# Nanobody design against a DUF721 domain-containing protein from Bacteroidota

Target sequence: MKRVNYIPVGELMKLFVKEYGLEPGLERTRIFNAWDKIVGQKYALMTTNKFFRDGKLFCSINSSAAKTQLFINREQIRKMINKELGEDLVTEIILK

Starting nanobody, numbered sequentially along the chain like the target: QVQLVESGGGLVQAGDSLRVSCAGSGFTFSTYITGWFRQAPGKEREFVASIPDEDFTNYADSVRGRFTISRDNAESMMYLQMNSLKPEDTAVYYCAANEFRSVFQTEPEDYRYWGQGTQVTVSS

All structures and outcomes described here come from computation and have not been checked by experiment.

## 1. I33→V

The change shortens I33, in the nanobody's CDR1, by one carbon. The isoleucine has no stable contact with the target.

The variant is a better predicted binder than the starting design and becomes the incumbent. V33 makes no stable contact either, so any benefit is probably indirect, perhaps through the way the neighbouring loops settle.

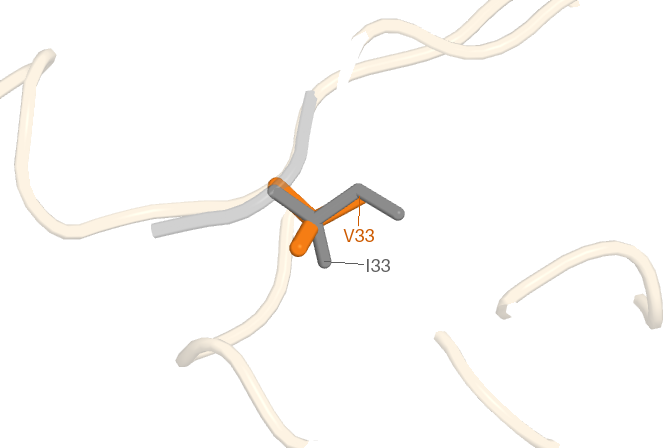
I33→V, with the old side chain in gray and the new one in orange; target residues, blue in these close-ups, are too far away to be drawn. Each close-up shows one of several predicted models, with close polar atoms joined by dashes; the description keeps to bonds found in a majority of the models.

## 2. R101→Q

R101, in CDR3, only grazes the target's K37 and G40. Glutamine keeps a long polar side chain there but removes the positive charge.

Predicted binding is about the same, and the incumbent stays. Q101 brushes the same two residues, which suggests that the arginine's charge contributes little in this setting.

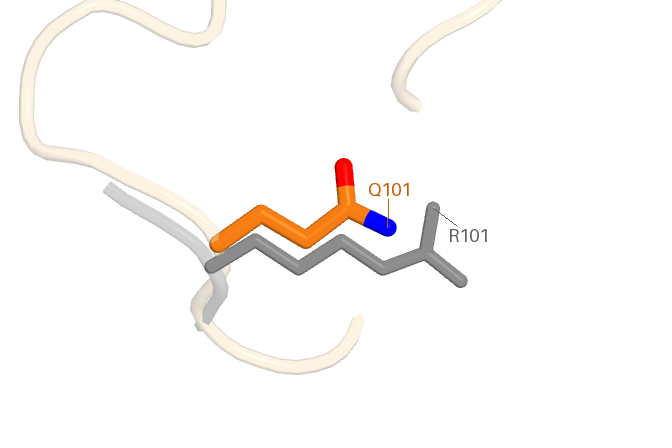
R101→Q, with no target residue near enough to be drawn.

## 3. F56→V

F56, in CDR2, lies against N73, Q76, I77 and M80 on a helix of the target. The change swaps its aromatic ring for a small branched side chain.

This gives a poorer predicted binder, and F56 is kept. V56 reaches only Q76. The nanobody also loses T57's backbone hydrogen bond to Q76, D55's salt bridge with K83 and F104's contact with V39. Its S102 and V103 gain contacts with I38 and I77 respectively, while R101 comes close to the like-charged K83. Valine is probably too short to span the helix surface as the ring does.

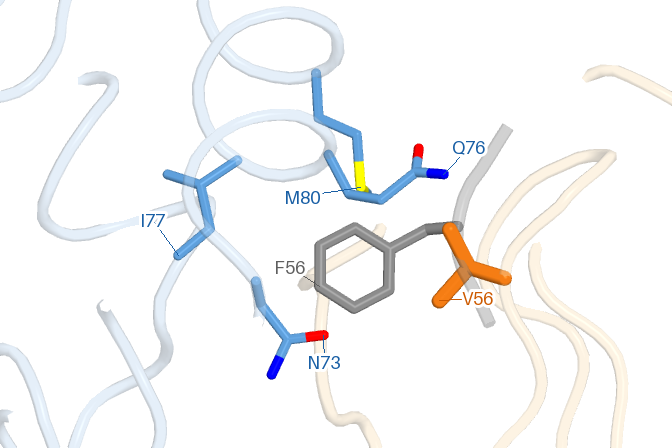
F56→V beside the target's N73, Q76, I77 and M80.

## 4. F100→Y

The change adds a hydroxyl to F100, a CDR3 residue that lightly touches the target's K37.

The variant is a poorer predicted binder than the incumbent and is dropped. Y100 has no stable target contact. The nanobody's V103 gains Q76 and I77, but CDR2 loses three interactions: D53 with M80, D55 with K83 and F56 with N73. The polar hydroxyl may be hard to accommodate, shifting the loops against the target.

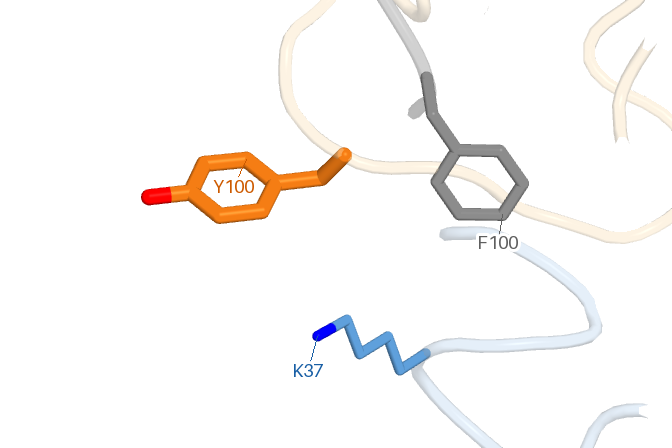
F100→Y next to the target's K37.

## 5. S102→G

S102, in CDR3, skims the target's K37, I38, V39 and G40, where a helix runs into a loop. Glycine removes the side chain altogether.

The result is a better predicted binder, which takes over as the incumbent and carries V33 and G102. G102 skims the same four residues, and the nanobody's F100 now rests on I38. This comes despite the loss of F56's contacts with I77 and M80 and of the salt bridge from D55 to K83. Glycine's small size and backbone freedom may let CDR3 fit more closely around the end of the helix.

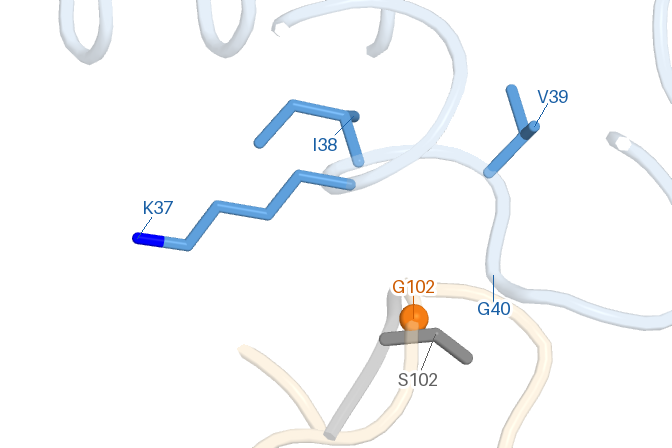
S102→G alongside the target's K37, I38, V39 and G40.

## 6. R101→P and F104→I

Two CDR3 residues change together. R101 has only glancing contact with the target's G40 and Q41, whereas F104 sits against Y43, Q69, L70 and N73.

The pair makes a far poorer predicted binder, and neither change is kept. P101 still grazes G40 and Q41, but I104 retains only Y43 and L70, and the nanobody's F100 comes away from I38 and M80. Isoleucine may cover too little of the patch, and proline may constrain the loop unfavourably. This variant cannot separate the two effects.

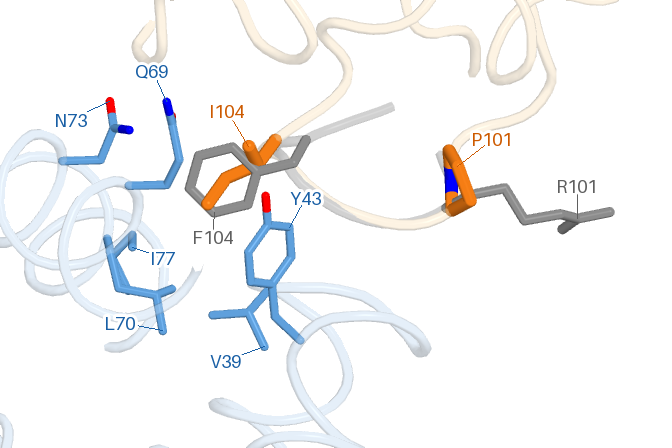
F104→I and R101→P, with the target's V39, Y43, Q69, L70, N73 and I77.

## 7. G102→R

A long, positively charged side chain replaces G102, which lightly touches the target from K37 to G40.

Compared with the incumbent, this is a far poorer predicted binder, so glycine stays. R102 forms a hydrogen bond to the backbone of K37 and leans on G40, and the nanobody's V103 gains I77. However, F100 loses I38 and M80, and R101 ends up near the target's positive K83. The added bulk probably displaces the loop, at a cost that one new hydrogen bond does not repay.

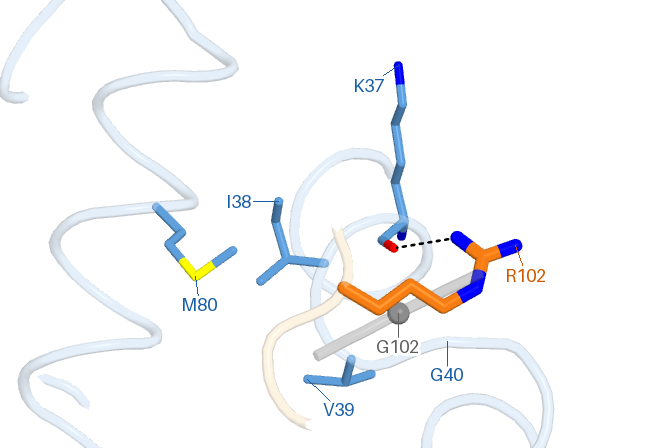
G102→R with the target's K37, I38, V39, G40 and M80.

## 8. Q105→L and R112→D

Neither Q105 nor R112, both in CDR3, has a stable contact with the target. One change makes a polar residue hydrophobic, and the other reverses a charge.

Together they yield a far poorer predicted binder, and the incumbent stands. L105 and D112 also stay clear of the target, and the only difference in contacts is that the nanobody's F104 gains V39. That does not explain the drop, which cannot be assigned to either change from this variant.

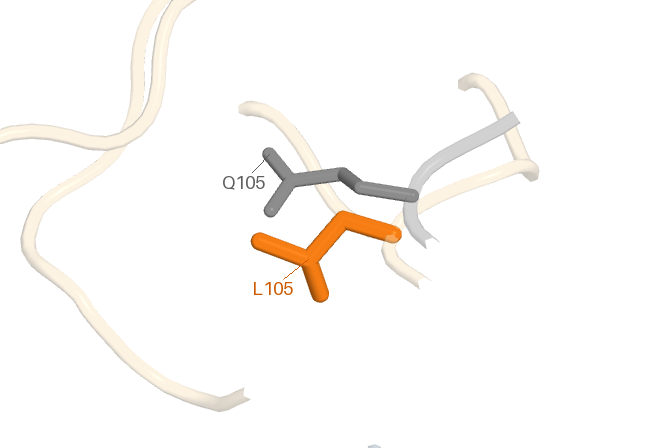
Q105→L, with no target residue in drawing range.

## 9. Q105→A

Here the nanobody's Q105, which has no lasting target contact, is trimmed to alanine.

The variant is a poorer predicted binder and is set aside. A105 makes no lasting contact, and the rest of the interface looks the same. Glutamine may help shape CDR3, but the contacts offer no explanation.

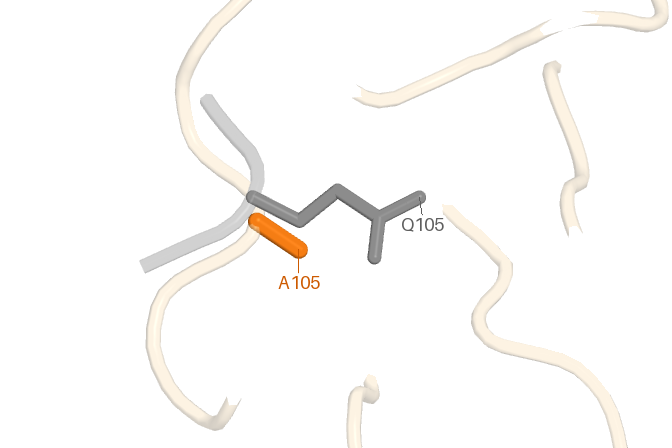
Q105→A, with no target residue close enough to show.

## 10. T106→L

T106, in CDR3, makes no stable contact with the target. Leucine is longer and entirely nonpolar.

A better predicted binder results, and L106 joins V33 and G102 in the new incumbent. The leucine just reaches the target's Q69. In CDR2, F56 regains I77 and M80 and D55 regains its salt bridge with K83, while V103 in CDR3 loses M80. Since leucine's own contact is so light, the gain may come from a shift that seats CDR2 more fully.

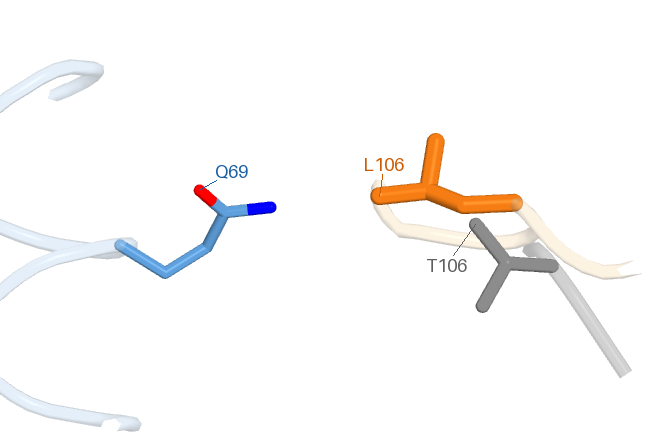
T106→L near the target's Q69.

## 11. R101→Q

This change is now made on the incumbent carrying G102 and L106, where R101 brushes the target's G40 and Q41.

The variant is neither a better nor a poorer predicted binder to any clear degree, and it is not adopted. Q101 keeps both light contacts, while the nanobody's D55 loses its salt bridge with K83. Neither that bridge nor the arginine's charge seems decisive.

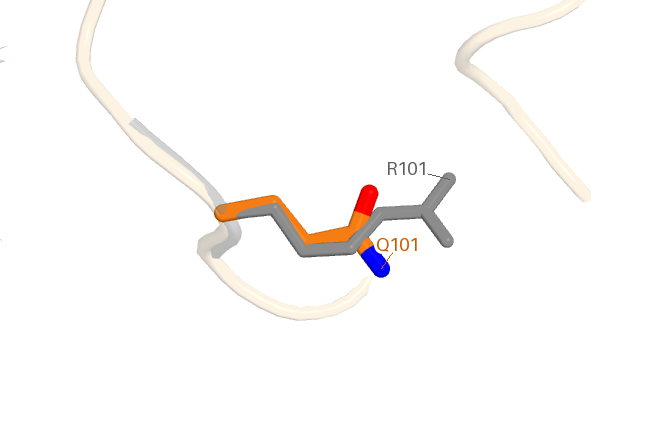
R101→Q, with the target too distant to be drawn.

## 12. Q105→L

Leucine replaces the nanobody's Q105, this time as the only change. The glutamine has no stable target contact in the incumbent.

This variant is a far poorer predicted binder and is discarded. L105 does not engage the target. F104 gains V39, but in CDR2, F56 loses I77 and T57 loses its backbone hydrogen bond to Q76. The effect appears indirect, possibly a rearrangement of CDR3 that alters how CDR2 meets the target.

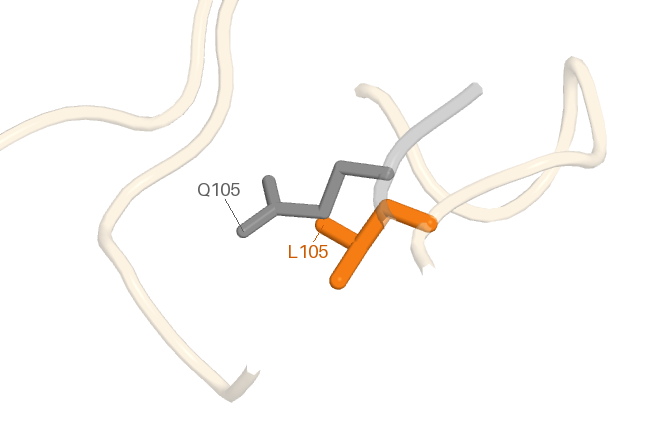
Q105→L, with no target residue nearby to draw.

## 13. R101→Q and Q105→L

The two preceding changes are combined. In the incumbent, R101 grazes the target's G40 and Q41, and Q105 has no stable contact.

The combination is a better predicted binder and becomes the incumbent, adding Q101 and L105 to V33, G102 and L106. Q101 grazes the same residues, L105 remains off the target, and D55's salt bridge with K83 is lost. The contacts do not account for the gain. On the same background, one change alone is neutral and the other very harmful, so the two positions appear coupled, perhaps through the conformation of CDR3.

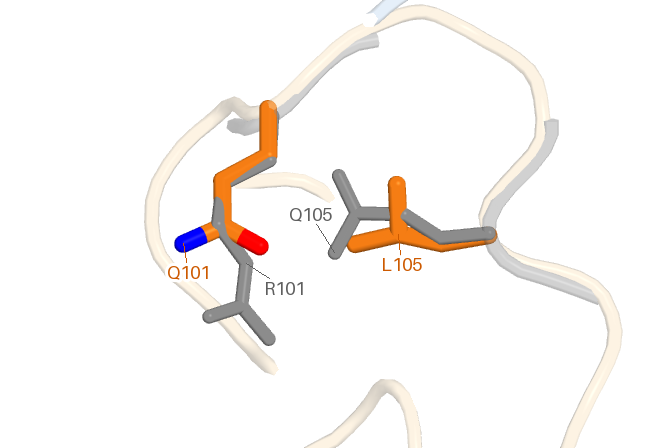
R101→Q and Q105→L, with no target residue near enough to appear.

## 14. F56→H

The nanobody's F56 covers the target's N73, Q76, I77 and M80. Histidine offers a smaller, more polar aromatic ring.

The variant is a far poorer predicted binder, so F56 remains. The model finds no reliable binding arrangement, and no new contacts can be described. Taken with the valine variant, this suggests that the surface around I77 and M80 needs a side chain that is both large and hydrophobic.

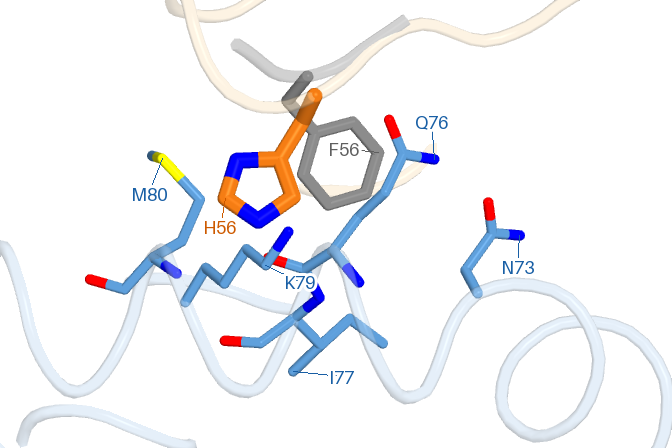
F56→H, with the variant laid onto the earlier design's pose, beside the target's N73, Q76, I77, K79 and M80.

## 15. F104→A

In the incumbent, F104 of CDR3 nestles against the target's Y43, Q69, L70, N73 and I77. Alanine cuts it back to a methyl group.

Removing the ring makes a far poorer predicted binder, and the change is rejected. The nanobody can no longer be placed on the target with confidence. F104 likely acts as an anchor, filling a largely hydrophobic patch between helices that alanine would leave empty.

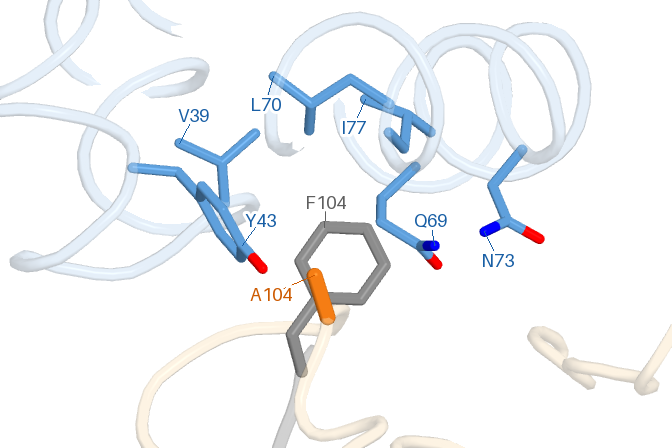
F104→A among the target's V39, Y43, Q69, L70, N73 and I77.

## 16. G102→V

Valine puts a branched, hydrophobic side chain at the nanobody's G102, which skims the target's K37, I38, V39 and G40.

The incumbent holds, as this is a far poorer predicted binder with no dependable modelled position on the target. Serine, arginine and valine all fare worse than glycine here, so the loop probably needs either the space or the backbone flexibility that glycine provides.

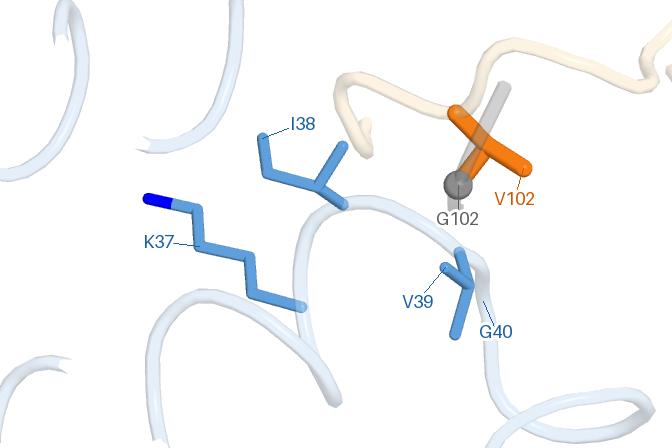
G102→V alongside the target's K37, I38, V39 and G40.

## The best design

Variant 13 is the best overall, carrying I33→V, R101→Q, S102→G, Q105→L and T106→L. It is a far better predicted binder than the starting nanobody, and its interface is modelled with confidence.

Final sequence: QVQLVESGGGLVQAGDSLRVSCAGSGFTFSTYVTGWFRQAPGKEREFVASIPDEDFTNYADSVRGRFTISRDNAESMMYLQMNSLKPEDTAVYYCAANEFQGVFLLEPEDYRYWGQGTQVTVSS

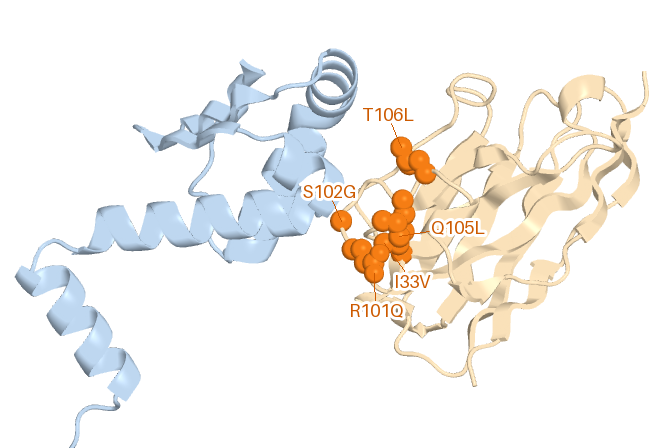
The whole final complex, with the target in pale blue, the nanobody in pale orange and the side chains that differ from the start as orange spheres.

## What the target wants from a binder

The predictions favor large hydrophobic rings on a mostly helical site. The nanobody's F56 covers N73, Q76, I77 and M80, its F104 fills the patch formed by Y43, Q69, L70, N73 and I77, and its F100 rests on K37, I38 and M80. Phenylalanine is the best residue tried at all three positions.

Three nanobody residues that are never varied support these rings in the model. V103 lies against the target's I38 and shares a backbone hydrogen bond with it, T57 makes a backbone hydrogen bond to Q76, and D53 touches M80 and forms a salt bridge with K83. D55's bridge to K83 appears dispensable.

Around this core, the predictions favor glycine at nanobody position 102, valine at 33, leucine at 106, and Q101 and L105 as a pair. They argue against smaller or more polar residues at 56, removal of the ring at 104, a hydroxyl on the ring at 100, bulk at 102, and replacing Q105 on its own while R101 remains.